# Fitting a minibinder to an HMA domain

A surface that mixes carboxylates with small side chains and exposed backbone poses an awkward chemical problem. Its polar groups are comfortable in water, so a binder must repay them for any water it displaces, while its glycines and alanines offer little to bury. Such is the site on our target, an HMA domain-containing protein from Actinomycetes.

The target sequence is: MRQQLFKVEGMSCGHCEAAVREEVSKIPGITTISVSAKEGSLQVDDDGTVEAKDIIAAVDEAGYDATLVN

The binder, a helical miniprotein of 88 residues, starts as: SREEEELRERVREQASLWRQRFRPVLAEIMRAPGSEEEGFLARPRINREMRAILYALLRSGEEGAIAGRMAELRREAEEIVAAARAAR

Structure prediction before any mutation:
Amino acid sequence: MRQQLFKVEGMSCGHCEAAVREEVSKIPGITTISVSAKEGSLQVDDDGTVEAKDIIAAVDEAGYDATLVN
Amino acid sequence: SREEEELRERVREQASLWRQRFRPVLAEIMRAPGSEEEGFLARPRINREMRAILYALLRSGEEGAIAGRMAELRREAEEIVAAARAAR
């Protein structure tokens, strides 16, 4: 199990959180999604098979910009 | 391929910049009375079209045409706002 944290630009409301959650949830291997528009953050737990680039692509599909934090 | 990855990154960077420029008109869509659902549907459509424009023109090397195509897309977004305001 792996936890990945992202900074997300452009989120300003609860609707933004729902859009990001929906796109990220489509990725096989995701176990937990925690998104906060207030903090501009996305935390994802996965089964070890999900690459950060795939999460970034899902956030981009929702219309926002993610950067891996480490 | 590395060429595809580089193109994808260029598109992502440019889309981020253009999303900043569209932010005022997208905010008007979200605030228009009686258009909340249209606003949520319009944002992902505009984002997809923006990326499609960027993919096509950056791949073909026609960067000079981007601004004109984005102006057309922005007018479409402004028409959505105008339609929402006319609905009262």

Every structure and every effect on binding described here comes from computation, with nothing measured. Each mutant is made from, and compared with, the best design so far, called the template.

## 1. R19K, R23L and F40Q

What happens to affinity when R19K and R23L enter the binder's first helix and F40Q its second? The starting design has no reliably modelled position on the target, so the old residues have no known partners.

Predicted affinity falls, and the start remains the template. The mutant cannot be placed either, so contacts cannot tell us whether losing the arginines or the aromatic ring matters more.

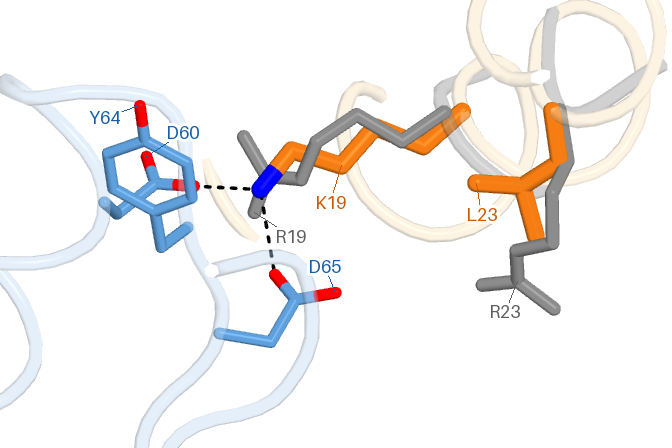
R19K and R23L near target D60, Y64 and D65, with the old binder laid onto the new pose, old side chains gray, new ones orange and target residues blue. In every panel, a dashed line is a polar contact in that particular model; the description keeps to bonds found in a majority of the models.

## 2. A27D, N47H and R74W

How would you characterise the impact of A27D, N47H and R74W on the bound state? There is one mutation in each of the three helices, all at positions without established contacts.

The modelled bound state is essentially unaltered. Adding a carboxylate and two rings leaves the docking uncertain, and none is carried forward.

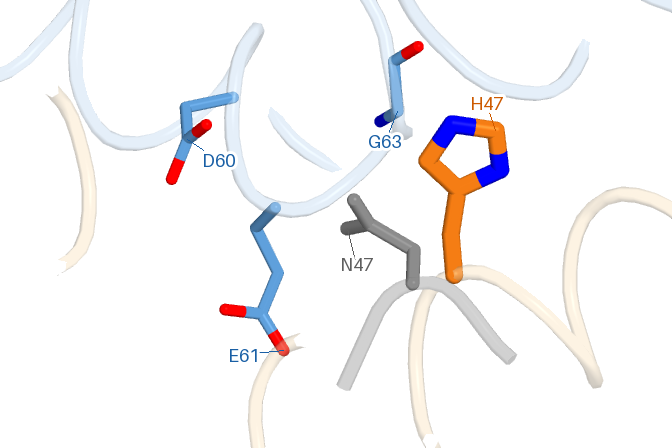
N47H beside target D60, E61 and G63.

## 3. S16R, N47H and E76R

Is the combination of S16R, N47H and E76R deleterious to binding? Again each helix changes once, and the old partners are unknown.

Yes, it is predicted to be deleterious. The mutant still finds no definite placement, which suggests that extra positive charge is not enough in itself, even against an acidic site.

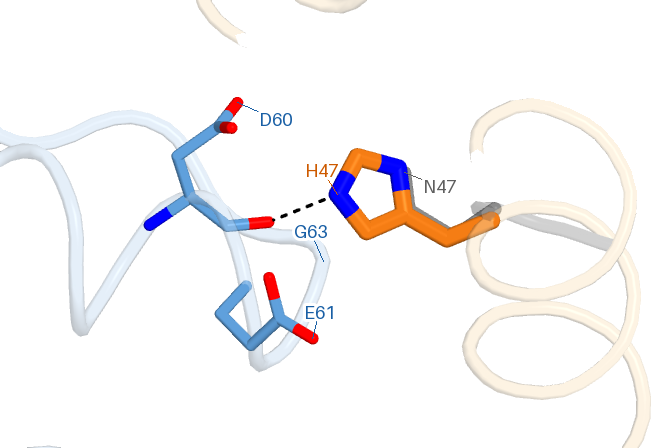
N47H in this mutant, with target D60, E61 and G63.

## 4. S16K, M30T and R51N

Would S16K and M30T in helix 1, with R51N in helix 2, be a gain or a loss for binding? None of the original residues has an assignable contact.

A predicted loss. A positive charge moves between helices, and threonine suits a helix less well than methionine, but without a dependable complex the cause stays open.

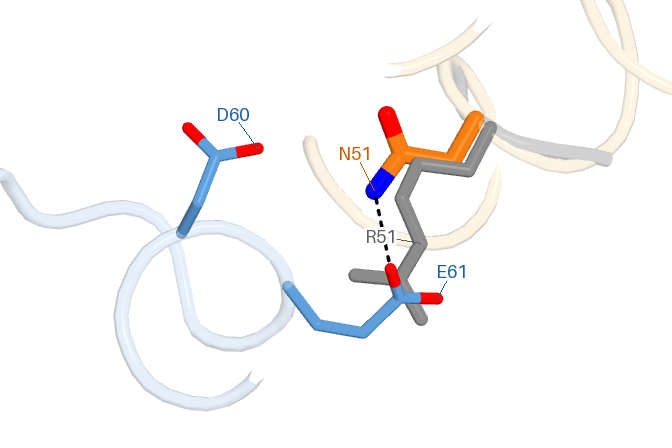
R51N near target D60 and E61, with the old binder laid onto the new pose.

## 5. E5S, R12F and R51H

What is your verdict on E5S and R12F in helix 1, plus R51H in helix 2: a help, a hindrance or neither? All three replace charged residues whose partners are unknown.

A hindrance, by the calculation. No trustworthy arrangement emerges to explain it, and the starting design stays the template.

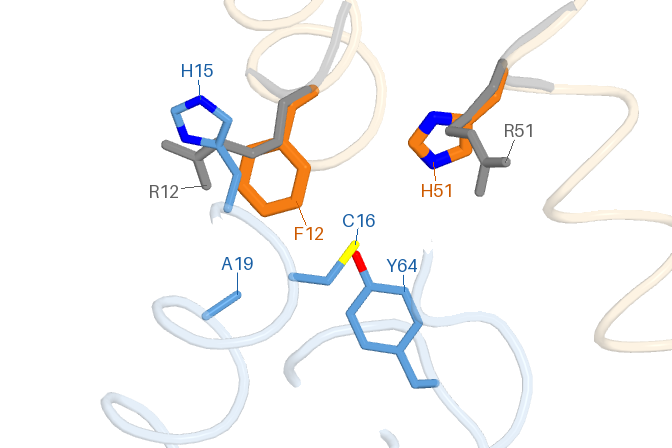
R12F and R51H with target H15, C16, A19 and Y64, the old binder laid onto the new pose.

## 6. A27E, N47H and R51K

What happens to affinity when A27E is introduced into helix 1, and N47H and R51K into helix 2? The outgoing residues still have no defined contacts.

Predicted affinity rises, and this mutant becomes the template. The binder now takes a definite position. Its H47 hydrogen-bonds to the backbone of target E61 and rests against G63, while its K51 forms salt bridges with target D60 and E61. Binder E27 makes no lasting contact.

Glycine leaves the backbone accessible, which plausibly suits a flat, hydrogen-bonding histidine, and lysine complements the neighbouring acids. Yet N47H brings no improvement in mutants 2 and 3, so the credit belongs to the combination.

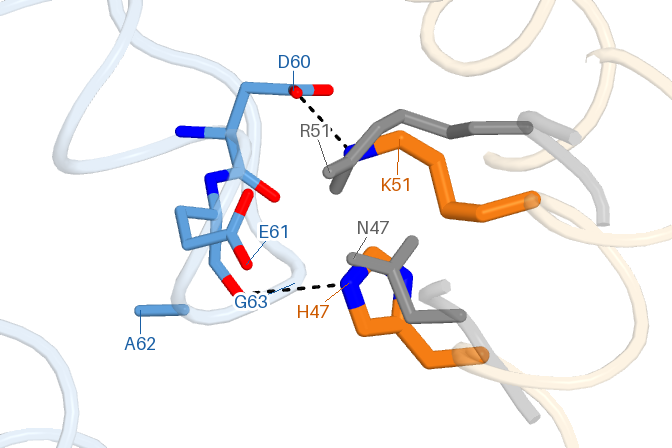
N47H and R51K with target D60, E61, A62 and G63.

## 7. L17A, K51V and S60A

How do L17A, K51V and S60A affect the bound state? Binder L17 in helix 1 and S60 in helix 2 have no persistent target partners, while K51 pairs with target D60 and E61.

The modelled bound state is greatly destabilised, and the placement becomes uncertain. The likeliest cause is K51V, since a short, uncharged valine cannot make salt bridges, although the alanines could also alter the binder's own packing.

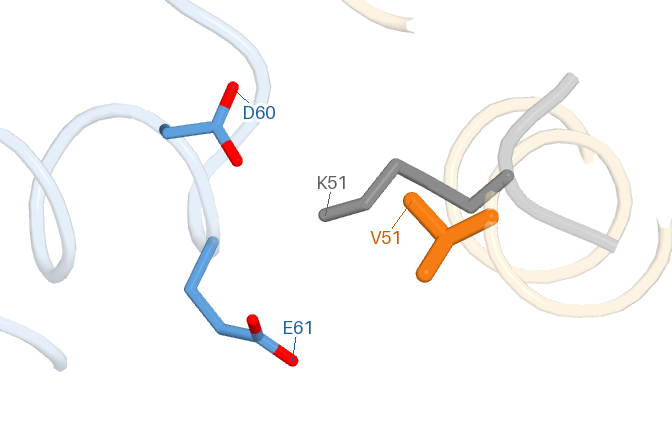
K51V beside target D60 and E61.

## 8. S16D, R19K and F40I

Are S16D, R19K and F40I deleterious together? In helix 1, S16 hydrogen-bonds to target D65. Nearby R19 bridges target D60 and D65, lies against G63 and Y64, and hydrogen-bonds to the Y64 backbone. In helix 2, F40 touches target H15.

Yes, severely so in the prediction, and no reliable complex remains. Each mutation is suspect: aspartate may repel target D65, lysine lacks arginine's broad fan of hydrogen-bond donors, and isoleucine offers target H15 no aromatic face.

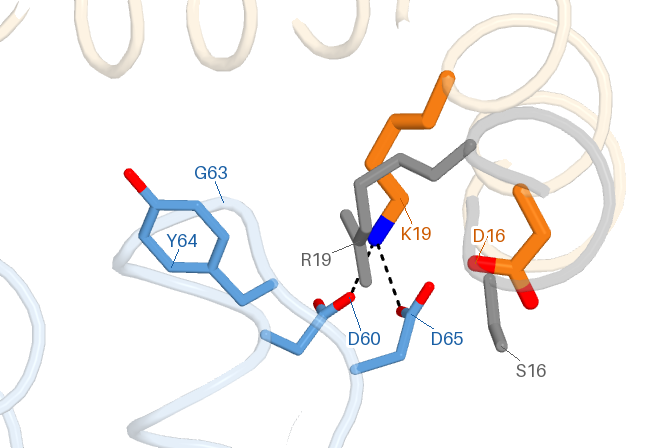
R19K and S16D with target D60, G63, Y64 and D65.

## 9. E37R, P44F and E76R

Would E37R and P44F in helix 2, with E76R in helix 3, be a gain or a loss? None of the old residues consistently reaches the target.

A large predicted gain, and all three pass into the new template. Binder R37 lies against target H15, F44 only grazes target A62, and R76 has no regular partner. Elsewhere, binder F40 gains contact with target C16 and A19, and binder H47 with target A62.

The new side chains' own contacts seem too modest to explain so much. Removing a proline may let helix 2 sit better, and replacing two acids with bases may suit the acidic site, but neither effect is isolated.

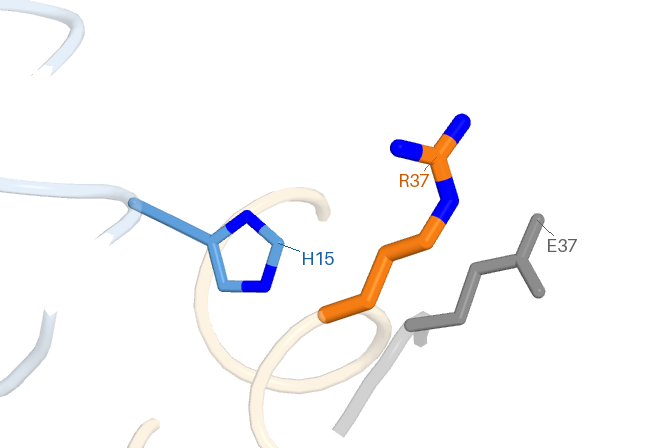
E37R beside target H15.

## 10. R37T, F40Y and H47R

Are R37T, F40Y and H47R, all in helix 2, a help, a hindrance or neither? R37 touches target H15, and F40 covers target H15, C16 and A19. H47 meets the backbone of target E61, along with A62 and G63.

A major hindrance to predicted binding, leaving the docking unresolved. Tyrosine's hydroxyl may be hard to accommodate in a largely nonpolar contact, and arginine may be too long to reproduce histidine's backbone bond. Threonine's share is unknown.

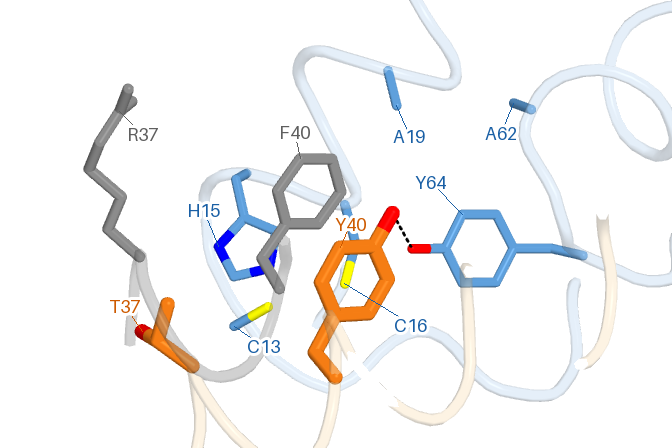
F40Y and R37T with target C13, H15, C16, A19, A62 and Y64.

## 11. R23H, F40H and F44W

What happens to affinity with R23H, F40H and F44W? R23 in helix 1 forms a salt bridge with target E9. In helix 2, F40 covers target H15, C16 and A19, and F44 brushes target A62.

Computed affinity falls sharply, although the binder still docks. Its H23 loses the salt bridge, H40 retains only target H15, and W44 makes just a glancing contact with target A62. The lost charge pair and reduced nonpolar contact probably both contribute.

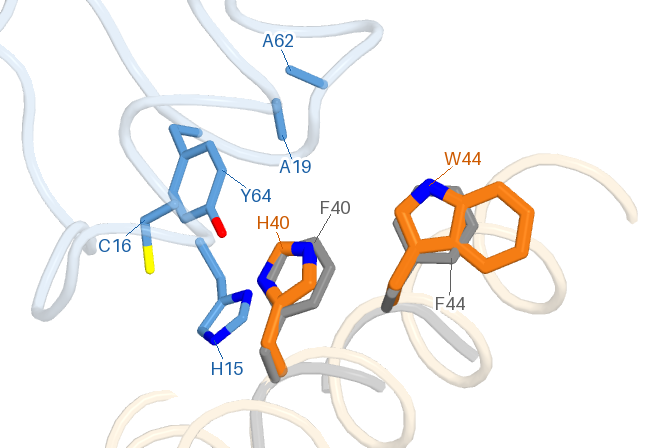
F40H and F44W with target H15, C16, A19, A62 and Y64.

## 12. R12F, R43K and K51R

How would you characterise the bound state after R12F, R43K and K51R? R12 in helix 1 rests on target A57 and D60. In helix 2, R43 hydrogen-bonds to the backbone of target G63 and leans on Y64, while K51 bridges target D60 and E61.

It is predicted to be strongly destabilised, with no clear placement left. Phenylalanine removes a charge near target D60, and the other swaps preserve charge but change reach and bonding geometry. Any of these could be responsible.

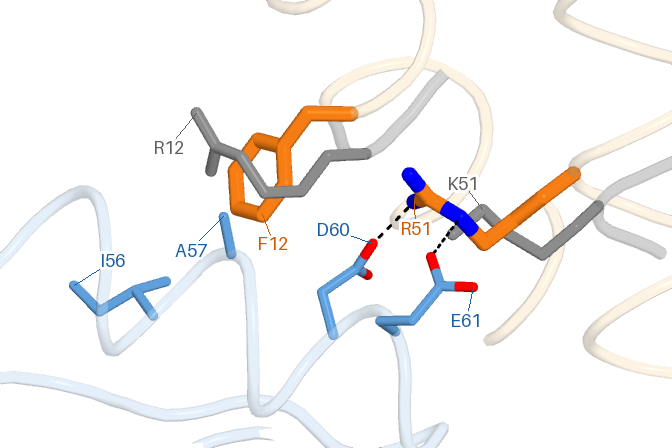
K51R and R12F with target I56, A57, D60 and E61.

## 13. R37E, F44R and K51R

Is it deleterious to combine R37E, F44R and K51R in helix 2? The outgoing residues respectively touch target H15, skim A62, and pair with D60 and E61.

Yes, binding is predicted to weaken. Binder E37 still touches target H15, and R51 keeps the salt bridges. However, binder R44 has no stable contact, and H47 loses its hold on target A62. A looser fit around that alanine may be the cost, though no single mutation can be blamed.

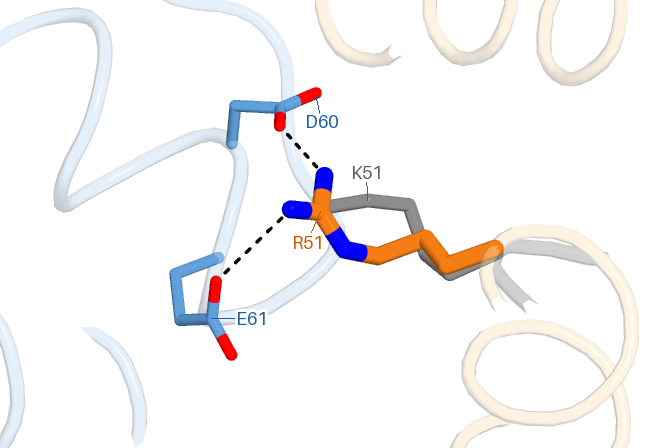
K51R beside target D60 and E61.

## 14. P33F, R37E and F44H

Would P33F, R37E and F44H be a gain or a loss? P33 sits in a binder loop without a steady target partner, while R37 meets target H15 and F44 lightly touches target A62.

Neither one, as predicted binding is about the same, so the template stays. F33 remains unengaged, and E37 and H44 preserve their predecessors' contacts. Tolerance of the charge reversal suggests that position 37 needs no positive charge. It also shifts suspicion in mutant 13 towards F44R or K51R.

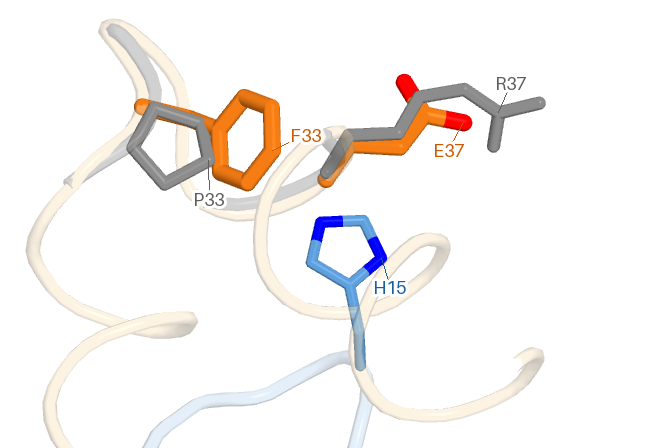
R37E and P33F, shown with target H15.

## 15. R19V, F44Y and K51R

Could you give a verdict on R19V, F44Y and K51R? R19 engages target D60, G63, Y64 and D65, F44 grazes target A62, and K51 pairs with target D60 and E61.

A large hindrance in the model, with no settled complex. Valine can supply neither the salt bridges nor the backbone bond of R19, making it the leading suspect, although K51R also appears in other weakened mutants.

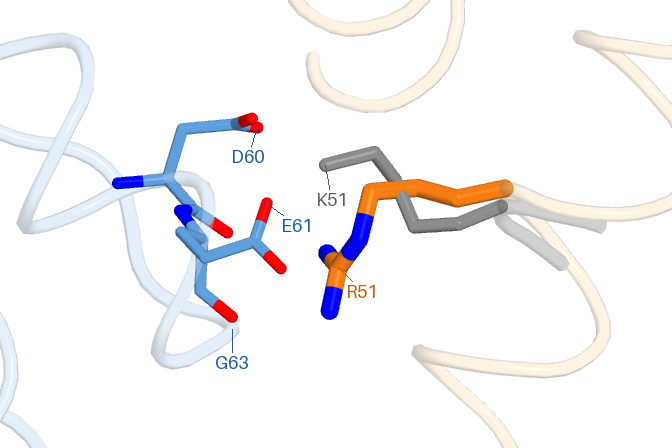
K51R near target D60, E61 and G63, with the mutant laid onto the template's pose.

## 16. R12N, R19L and F44V

What happens to affinity when R12N, R19L and F44V are introduced? R12 lies along target A57 and D60, R19 spans target D60 and D65, and F44 just reaches target A62.

Expected affinity falls steeply, and the binder can no longer be placed reliably. Helix 1 probably suffers from losing two positive charges opposite the acids, since leucine could mimic only the hydrocarbon part of R19.

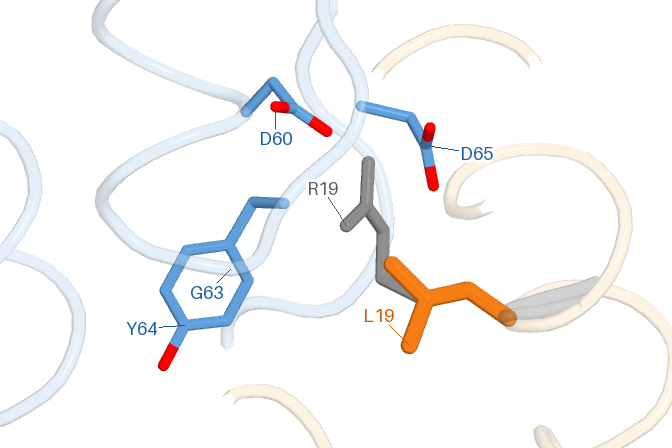
R19L near target D60, G63, Y64 and D65, with the mutant laid onto the template's pose.

## 17. R19E, R43G and K51I

How do R19E, R43G and K51I affect the bound state? Between them, R19 and K51 pair with target D60, E61 and D65, while R43 holds the backbone of target G63 and touches Y64.

The computed bound state is greatly destabilised, with no dependable docking. Glutamate likely repels the acids, isoleucine cannot pair with them, and glycine removes a side chain while perhaps loosening helix 2.

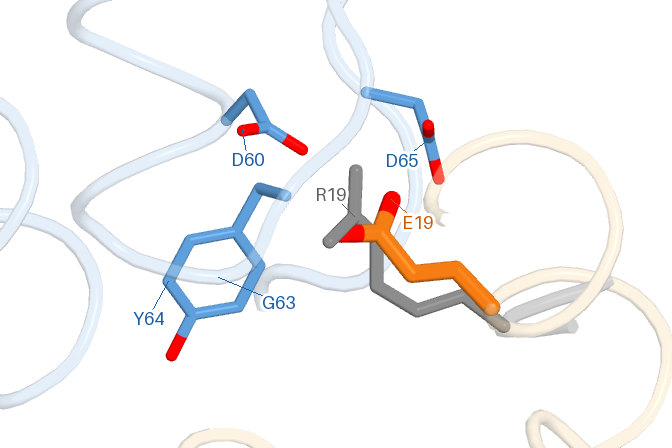
R19E near target D60, G63, Y64 and D65, with the mutant laid onto the template's pose.

## What this target wants from a binder

The best design is mutant 9, which carries A27E, E37R, P44F, N47H, R51K and E76R. It has a confidently modelled interface and is predicted to bind far better than the start.

Its sequence is: SREEEELRERVREQASLWRQRFRPVLEEIMRAPGSEREGFLARFRIHREMKAILYALLRSGEEGAIAGRMAELRRRAEEIVAAARAAR

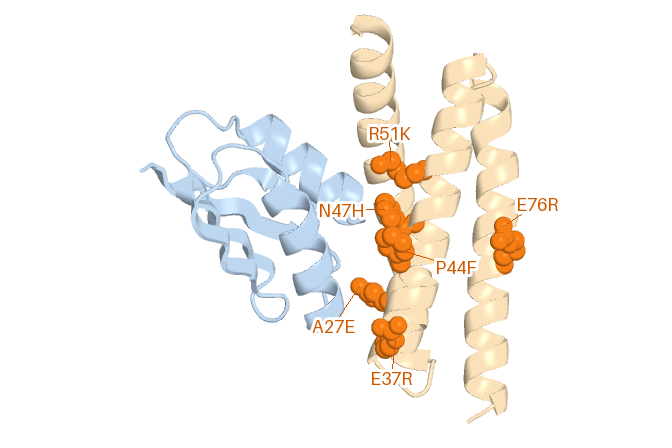
The final complex, with the target pale blue, the binder pale orange and side chains that differ from the start as orange spheres.

The predictions favour positive side chains placed precisely against the target's acids: binder R19 at D60 and D65, K51 at D60 and E61, R23 at E9, and R48, never varied, at E61. Binder R12 rests beside target D60, and S16 offers target D65 a small, neutral hydrogen-bond partner.

They also favour hydrogen bonds from binder R19, R43 and H47 to the target's exposed backbone, and phenylalanine at binder position 40 against target H15, C16 and A19. Position 37 appears to accept either charge, and position 44 either phenylalanine or histidine in place of proline.

The models argue against acids at binder positions 16 and 19, aliphatic residues at 19 and 51, and more polar rings at 40. Even exchanging lysine and arginine deserves caution. Because the mutations always come in groups, each of these preferences remains an inference.